# Tuning a minibinder against L-threonylcarbamoyladenylate synthase

The binder covers a surface of L-threonylcarbamoyladenylate synthase from Mesoplasma florum that is built mostly from strands and loops. The strands display many nonpolar side chains, and polar and positively charged residues lie among and around them.

Target sequence: MLSKDLIIKATNALIENEIIILPTDTIYGLSAIWNFENEKRINNIKNANEEKPLIVLISNIEQLSILGIEKNEFVDLLFNESTTVIFKTKSNNKTIAVRLIIRDDIKKIIEKTGPIFSTSVNLHGEQPINEKDELINFDRSINVYFDKVITNIKPSKIYNSITNIWVR

Starting binder sequence: DEEDEALVKEFRDLVDEFLELVKKEGYDPKDKEQRRLYKRIKEAYKIIKARGGNDEVARQMYSVELIIDPD

Modelled complex:
Amino acid sequence: MLSKDLIIKATNALIENEIIILPTDTIYGLSAIWNFENEKRINNIKNANEEKPLIVLISNIEQLSILGIEKNEFVDLLFNESTTVIFKTKSNNKTIAVRLIIRDDIKKIIEKTGPIFSTSVNLHGEQPINEKDELINFDRSINVYFDKVITNIKPSKIYNSITNIWVR
Amino acid sequence: DEEDEALVKEFRDLVDEFLELVKKEGYDPKDKEQRRLYKRIKEAYKIIKARGGNDEVARQMYSVELIIDPD
Repeated sequence: MLSKDLIIKATNALIENEIIILPTDTIYGLSAIWNFENEKRINNIKNANEEKPLIVLISNIEQLSILGIEKNEFVDLLFNESTTVIFKTKSNNKTIAVRLIIRDDIKKIIEKTGPIFSTSVNLHGEQPINEKDELINFDRSINVYFDKVITNIKPSKIYNSITNIWVR
Repeated sequence: DEEDEALVKEFRDLVDEFLELVKKEGYDPKDKEQRRLYKRIKEAYKIIKARGGNDEVARQMYSVELIIDPD
């Protein structure tokens, strides 16, 4: 669990529109405030297509309205352990993949910042990084908020609520 | 029209095969068959996009791309 000082520092960094590395319920993630430019910034760091989808973390289901997601029958899936749900937004041609954060330290951050992007720490298509020294050396301009090595790495399950299939 | 339908069918079949393999084995970026399928999916997607795109294809590609870089 991140210390109180680290929670405050990470919160302020995200509010200042900084890209940071945070621990999550699953793996360490490249993280930034959910806004128009940050998706492109993270994808550029990863050498990925600028439009490549990123998962959006929320601290509570009330934040779904910020993302343009109306109340629907699939919201309850977010309460399942380690589950990401792809939702249709008010824009018919746009979708957002959302996961409800459970760990209290990260939840406190997102309660103050609002929704944040999160994606694995790697260049696109490579193995995710989870070791402290590798996280720090991925991009030395990016601050790492390290708790401990996450030893039982399992990516979240993904349900597509539009096609009604489990993606993984 | 007929060419577009065939292209979309090919894309759908590739995605279905990829998702079934990932469901069965788990995603593994070093797996030779998963890499082959992903490459072919990207090639088909590029062709469909160049011909004006398709909403179903875009939604399926979204799901595939989330698998490649988890969480």

The 71-residue binder meets this surface mainly through helix 3 and the tail that follows it. All structures and outcomes here are computed predictions, so experiments might show something different. Each trial makes one or more replacements in the baseline, the best design so far, and only an improvement is carried forward.

## Trial 1: I67L

In simulations of the complex, the I67L variant is predicted to bind about as favorably as the baseline. Binder Ile67, on helix 3, rests against target Val167. Leucine, a nonpolar side chain of the same size, keeps that contact and also reaches target Arg168, without evident benefit. Ile67 stays.

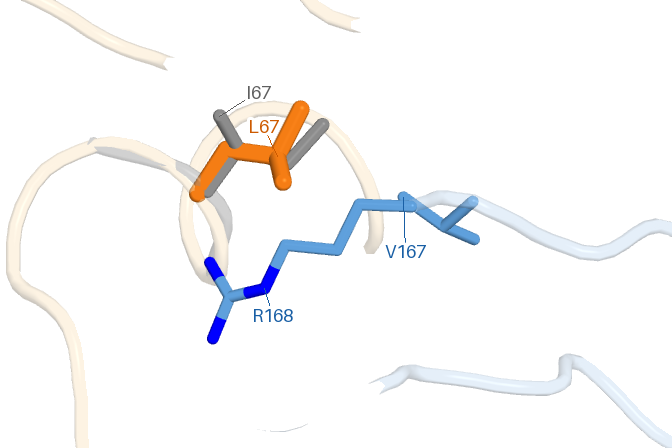
I67L, with the old side chain in gray, the new one in orange, and target Val167 and Arg168 in blue. Dashes in these pictures mark polar contacts in a single prediction; the description keeps to bonds found in a majority of the models.

## Trial 2: L66G

With L66G, predicted binding suffers. Binder Leu66 extends from helix 3 onto a nonpolar patch formed by target Pro53, Ile86 and Ala97. Glycine cannot be placed reliably, so its contacts are unknown, but it probably leaves the patch uncovered and may loosen the helix. Leu66 stays.

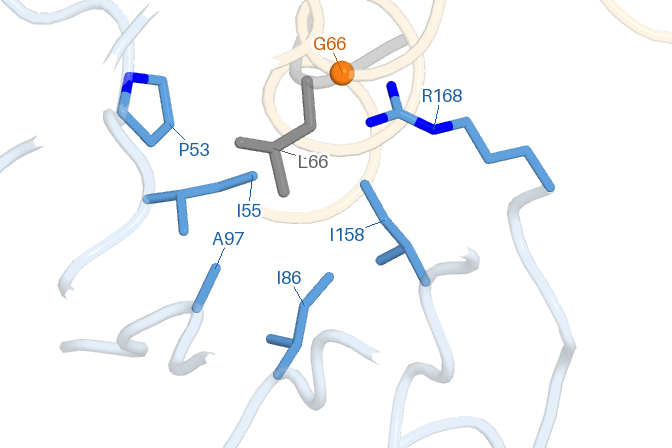
L66G, shown with target Pro53, Ile86 and Ala97.

## Trial 3: E65K

E65K versus the baseline: predicted binding is far weaker. Binder Glu65, on helix 3, touches target Pro53 and hydrogen-bonds through its backbone to target Lys52. The new lysine has no dependable modelled position. Repulsion from Lys52 is a plausible but unconfirmed cause, and Glu65 remains.

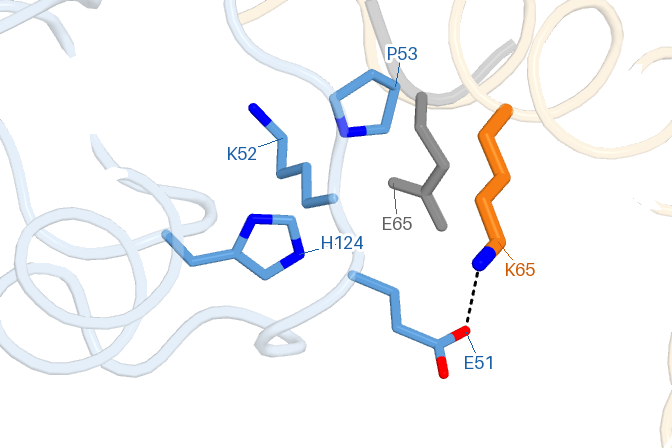
E65K, shown with target Glu51, Lys52, Pro53 and His124.

## Trial 4: I68Q

In the modelled complex, the I68Q variant is expected to bind more favorably than the baseline. Both residues at this tail position lie against target His124, but glutamine may suit the polar surroundings better. The gain could also be indirect: among other shifts, binder Asp71 gains a salt bridge to target Arg99, while binder Tyr38 loses its hydrogen bond to His124. Gln68 is carried forward.

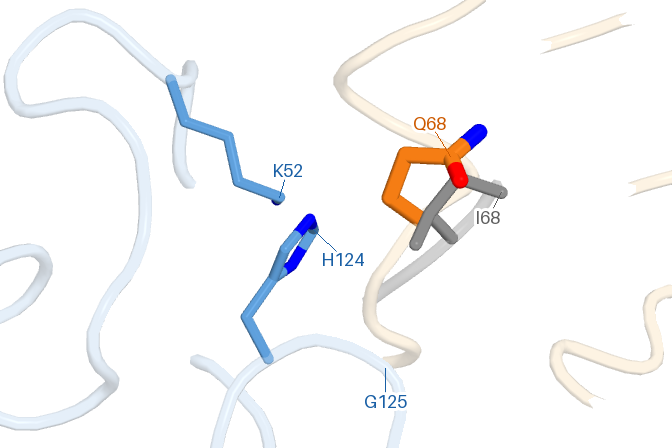
I68Q, shown with target Lys52, His124 and Gly125.

## Trial 5: L66W

With L66W, computed binding suffers greatly. In the current baseline, binder Leu66 nestles among target Pro53, Ile55, Ile86, Ala97 and Ile158. Tryptophan finds no reliable placement and is probably too bulky. Together with the glycine result, this suggests a space that needs filling but has limited room. Leu66 stays.

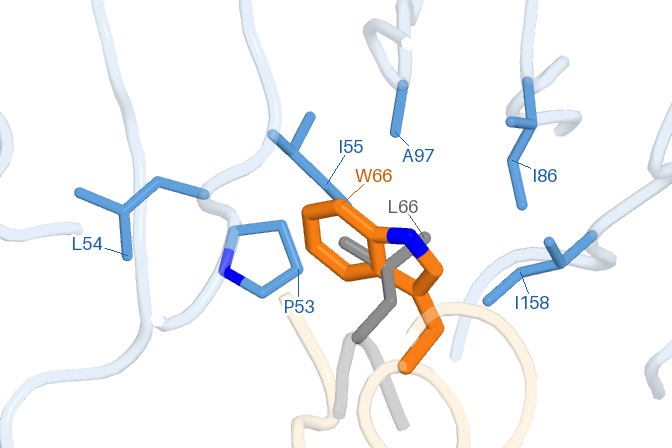
L66W, shown with target Pro53, Ile55, Ile86, Ala97 and Ile158.

## Trial 6: R59K

R59K versus the baseline: predicted binding is about equivalent. Binder Arg59, on helix 3, leans on target Ile162, as does lysine. Both offer a hydrocarbon stem with a positive tip, which may make them interchangeable here. Contacts gained elsewhere bring no clear advantage, so the replacement is dropped.

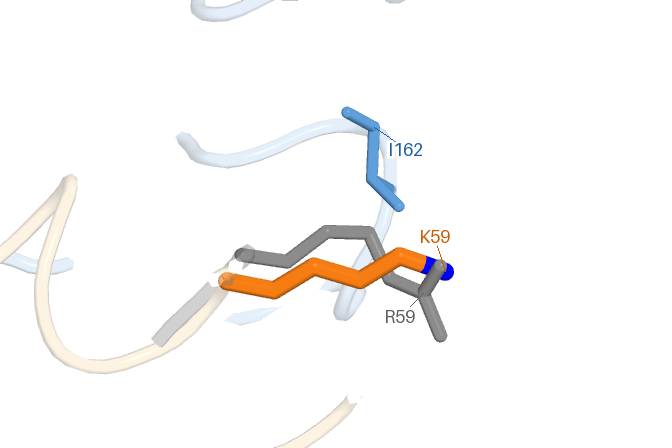
R59K, shown with target Ile162.

## Trial 7: D71P

In simulations, the D71P variant is predicted to bind less favorably than the baseline. Asp71, the binder's last residue, forms salt bridges with target Arg99 and Arg168 and hydrogen-bonds to target Ser156. Proline touches target Ile27 and Ile55 but gives up those bonds, and binder Pro70 loses its packing against target Ser120 and Pro128. In this version of the tail, the exchange apparently costs more than it returns, and it is not kept.

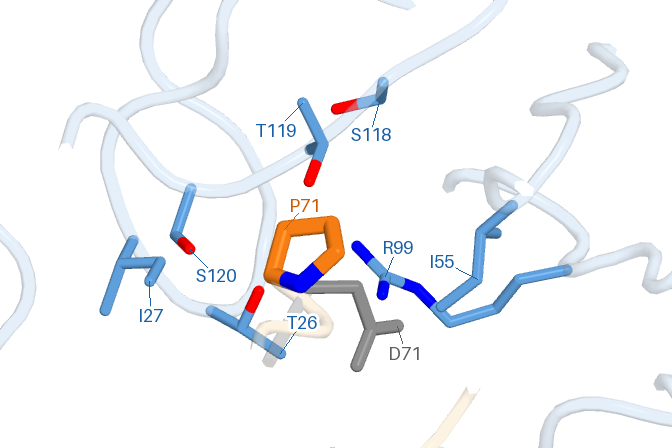
D71P, shown with target Thr26, Ile27, Ile55 and Arg99.

## Trial 8: E65L/L66A/P70H

With E65L/L66A/P70H, predicted binding suffers. Binder Leu65 still meets target Pro53 but lacks the backbone hydrogen bond to target Lys52. Binder Ala66 only grazes the patch that leucine fills, while His70 in the tail retains a backbone bond to target Ser120. Poor filling at position 66 would fit the glycine result, but no single replacement can be blamed. The baseline stands.

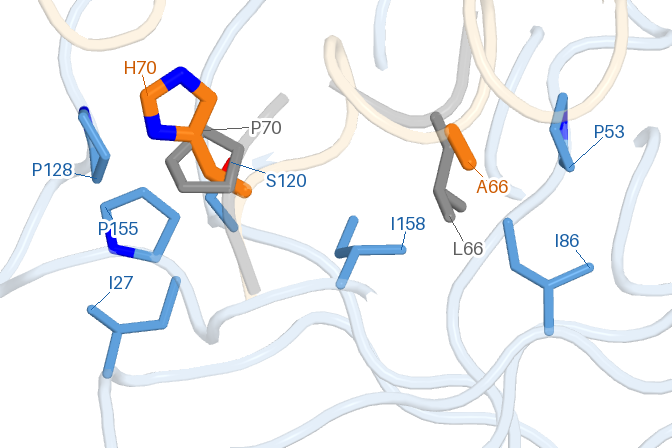
P70H and L66A, shown with target Ile27, Pro53, Ile86 and Ser120.

## Trial 9: R59M/Q60Y

R59M/Q60Y versus the baseline: predicted binding is stronger. Binder Met59 keeps the contact with target Ile162 and adds target Thr95. Next along helix 3, Gln60 has no lasting contact, whereas tyrosine lies against target Thr163 and Ile165. Broader nonpolar coverage probably helps, though the two contributions cannot be separated. Both are carried forward.

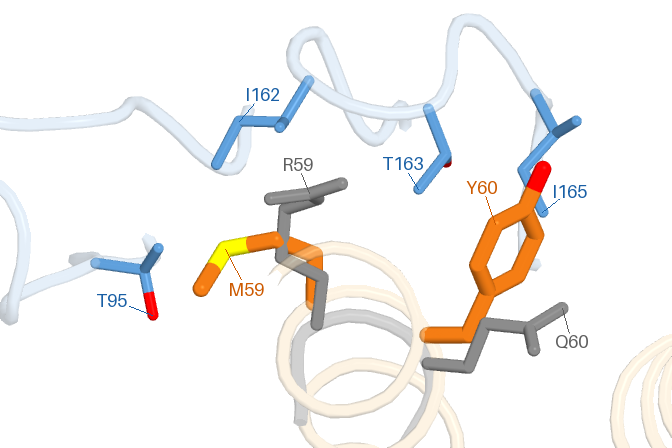
R59M/Q60Y, shown with target Thr95, Ile162, Thr163 and Ile165.

## Trial 10: M59H

In the modelled complex, the M59H variant is predicted to bind more favorably than the baseline. Histidine gives up methionine's contact with target Thr95, stays against target Ile162, and gains a hydrogen bond from its backbone to target Asn160. Arginine, lysine and methionine all reach Ile162 too, so the advantage may lie in how the compact ring lets the helix settle. His59 is kept.

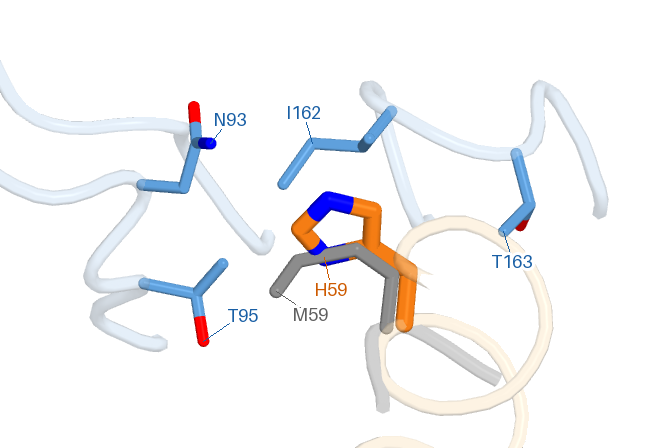
M59H, shown with target Asn93, Thr95, Ile162 and Thr163.

## Trial 11: L19I/P70S/D71P

With L19I/P70S/D71P, predicted binding improves. On binder helix 1, Ile19 touches target Val167 just as leucine does. The tail changes more. Binder Pro70 bonds to target Ser120, whereas Ser70 lies against target Ile55 and bonds through its backbone to target Arg168. Binder Pro71 forfeits aspartate's salt bridges but meets target Ile27 and Ser120, with a backbone hydrogen bond to target Ser156.

D71P alone is predicted to be unfavorable in trial 7, so its effect seems to depend on context. A more flexible neighbor may let proline seat differently, although no variant isolates this. All three replacements are carried forward.

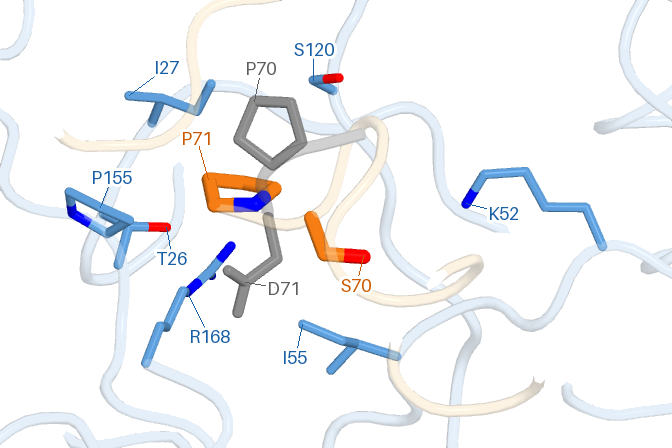
D71P and P70S, shown with target Ile27, Ile55, Ser120 and Arg168.

## Trial 12: R35E/D55Y/Y62E

R35E/D55Y/Y62E versus the baseline: computed binding is weaker. Position 35, on binder helix 2, has no stable contact either way. On helix 3, Tyr55 hydrogen-bonds to target Asn93, which aspartate only brushes. Binder Tyr62 covers target Pro53, Ile86 and Thr95 and bonds to the backbone of target Ala97, but glutamate reaches only Thr95. Trading a ring for a charge beside the nonpolar patch is a likely cost. None is kept.

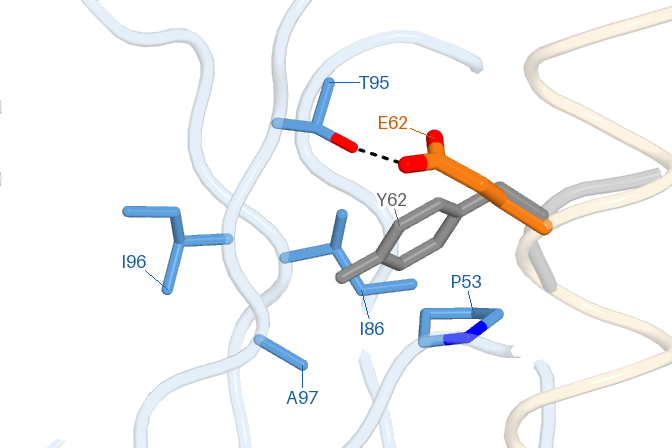
Y62E, shown with target Pro53, Ile86, Thr95 and Ala97.

## Trial 13: K23R/Y62W/Q68M

In simulations, the K23R/Y62W/Q68M variant is predicted to bind far less favorably than the baseline. On binder helix 1, Arg23 keeps lysine's bond to the backbone of target Trp166 but loses the packing against it and target Arg168. Binder Trp62 retains only target Pro53. Binder Met68 still touches target His124, but both it and binder Glu65 lose their backbone bonds to target Lys52. The larger ring may displace this region, though any of the three could contribute. The baseline stands.

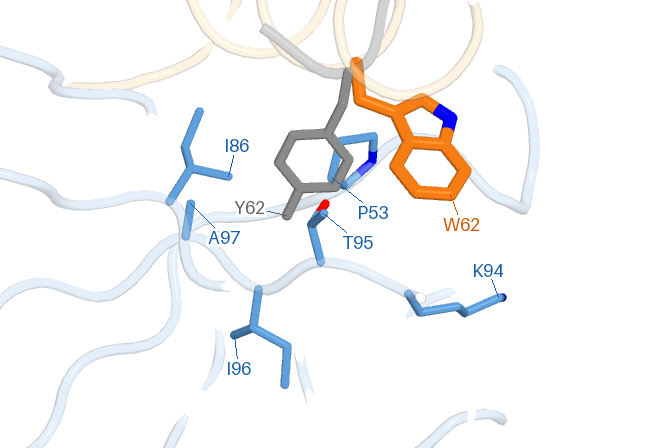
Y62W, shown with target Pro53, Ile86, Thr95 and Ala97.

## Trial 14: K30S/S70V

With K30S/S70V, modelled binding suffers. Binder loop position 30 only skims target Gln127 before and after. Binder Val70 preserves serine's contacts with target Ile55 and Arg168, while binder Leu66 loses touch with target Leu54. These small differences do not clearly explain the result. Neither replacement is kept.

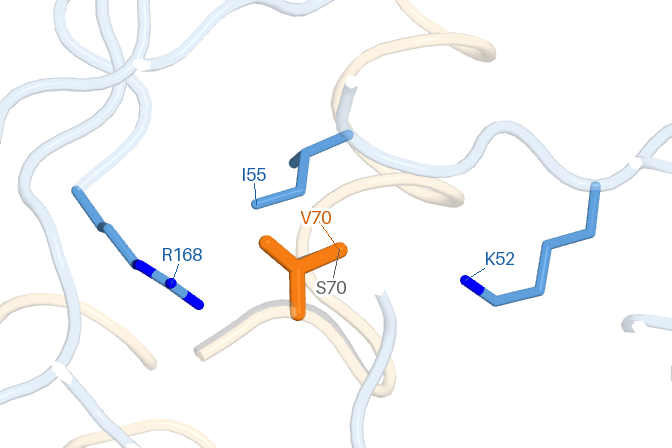
S70V, shown with target Lys52, Ile55 and Arg168.

## Trial 15: D55N

D55N versus the baseline: predicted binding is about equivalent. Binder Asp55 hardly reaches target Asn93, and its neutral counterpart asparagine makes no lasting contact. The charge at this edge of the interface seems to matter little. Asp55 stays.

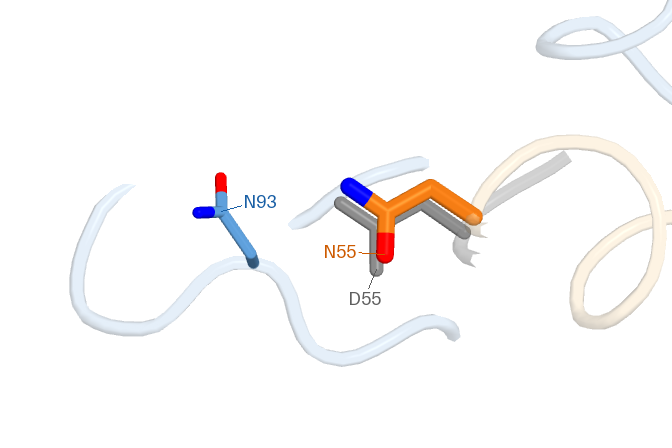
D55N, shown with target Asn93.

## Trial 16: D28A

In the modelled complex, the D28A variant is expected to bind less favorably than the baseline. Binder Asp28, in a loop, hydrogen-bonds to target Gln127, which alanine's methyl group cannot do. Binder Pro29 also leaves target Gly125, Glu126 and Gln127, while binder Tyr27 finds new contacts elsewhere. Aspartate probably helps hold the two loops together, and it stays.

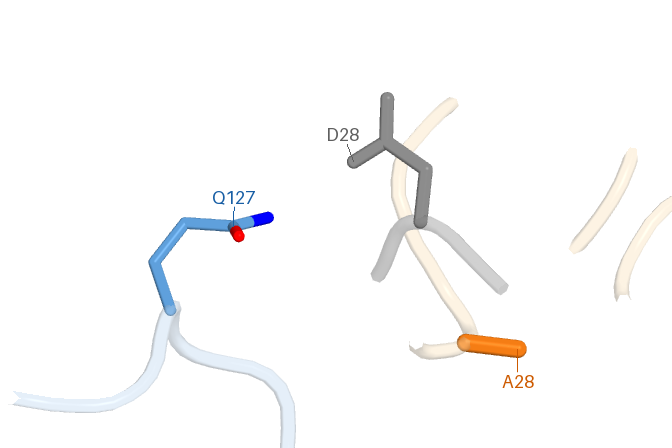
D28A, shown with target Gln127.

## Trial 17: K23H/L37V/S70G

With K23H/L37V/S70G, predicted binding suffers. Binder His23 bonds to the backbones of target Trp166 and Val167 but lacks lysine's packing against Trp166. Position 37, on binder helix 2, has no persistent contact either way. Binder Gly70 loses serine's contact with target Ile55, and binder Gln68 loses its backbone bond to target Lys52. Reduced packing and a looser tail may both matter. The baseline stands.

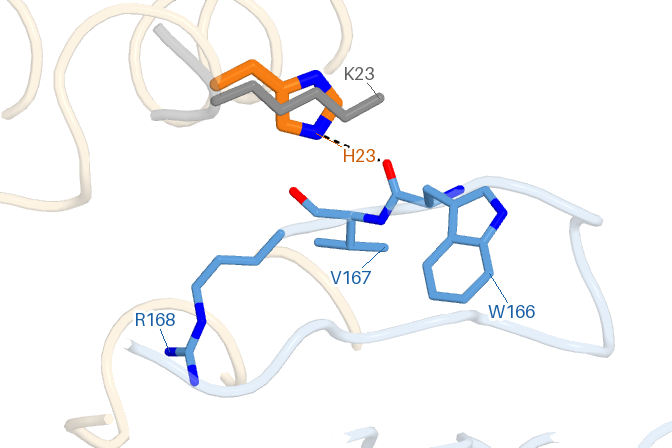
K23H, shown with target Trp166, Val167 and Arg168.

## Trial 18: D55S/Q68F/D69R

D55S/Q68F/D69R versus the baseline: predicted binding is far weaker. Binder Asp69 ties the tail down through a salt bridge to target Lys46 and hydrogen bonds to target Ser120, Asn122 and His124. Arginine loses these and brings a positive charge close to Lys46. Binder Phe68 loses glutamine's contacts with target Lys52 and His124, and binder Ser55 drops a marginal one with target Asn93. The charge reversal is a likely cause, though it is not tested alone. None is kept.

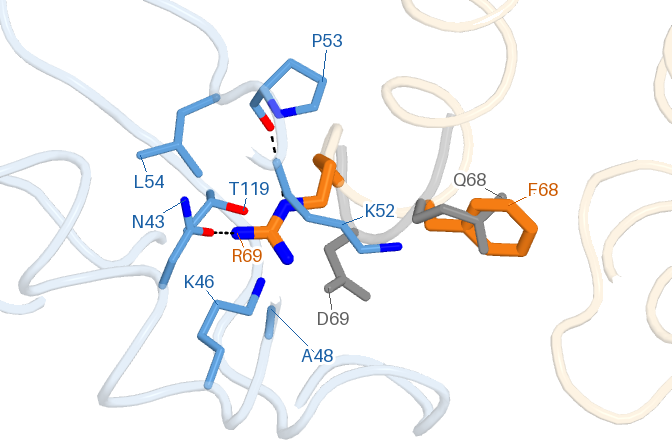
D69R and Q68F, shown with target Asn43, Lys46, Lys52 and Thr119.

## Trial 19: I19V/Y62P

In simulations, the I19V/Y62P variant is predicted to bind far less favorably than the baseline. Binder Val19 keeps isoleucine's contact with target Val167. Binder Pro62 still meets target Ile86 and Thr95, but loses target Pro53 and the bond to target Ala97. Proline also lacks the backbone hydrogen that a helix needs, so distortion of helix 3 is plausible, although I19V may contribute. Neither is kept.

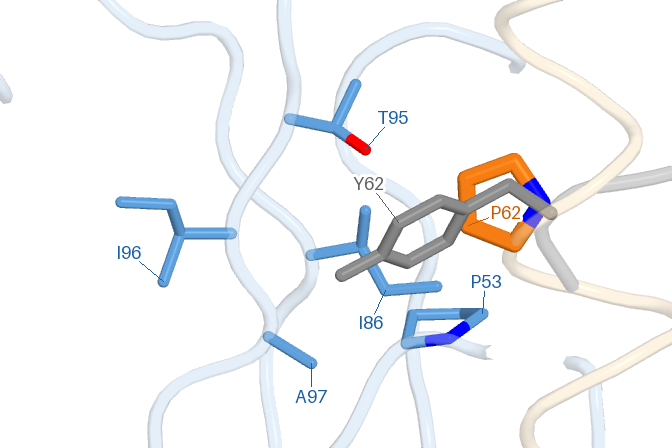
Y62P, shown with target Pro53, Ile86, Thr95 and Ala97.

## The resulting design

The best design is the one from trial 11, which carries L19I/R59H/Q60Y/I68Q/P70S/D71P relative to the start. It is predicted to bind far more favorably than the starting binder, and its interface is modelled with confidence.

Final binder sequence: DEEDEALVKEFRDLVDEFIELVKKEGYDPKDKEQRRLYKRIKEAYKIIKARGGNDEVAHYMYSVELIQDSP

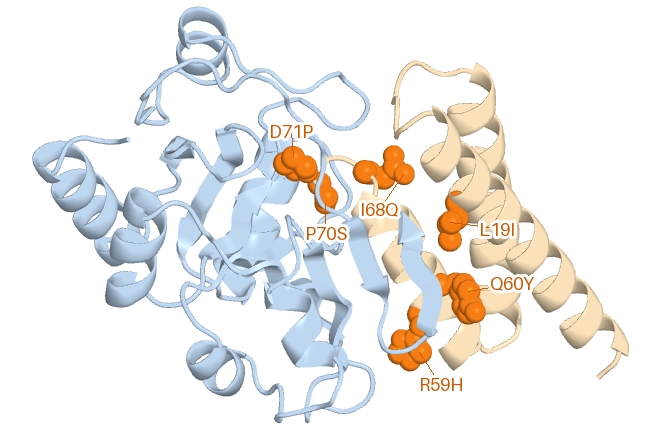
The final complex, with the target in pale blue, the binder in pale orange, and side chains that differ from the start as orange spheres.

## What this target wants from a binder

The predictions favor a closely fitted helix 3. Binder position 66 suits a medium-sized nonpolar residue, leucine, on the patch around target Pro53, Ile86 and Ala97. Binder Tyr62 adds a ring and a hydrogen bond beside it, and every variant lacking it fares worse, though always with other replacements present. Binder His59 and Tyr60 extend the coverage toward target Ile162 and Ile165.

Around this core, the predictions favor polar binder residues: Glu65 and Asp69 near target Lys52 and Lys46, Gln68 beside target His124, and Asp28 facing target Gln127. The favored tail ends in Ser70 and Pro71, adopted together with Ile19. Conservative replacements at binder positions 55 and 67 make little difference.

The predictions argue against glycine or tryptophan at binder position 66, positive charge at 65 and probably 69, and removing the hydrogen-bonding side chain at 28. They also caution against proline at 62, within the helix, and against proline at 71 while position 70 is still proline.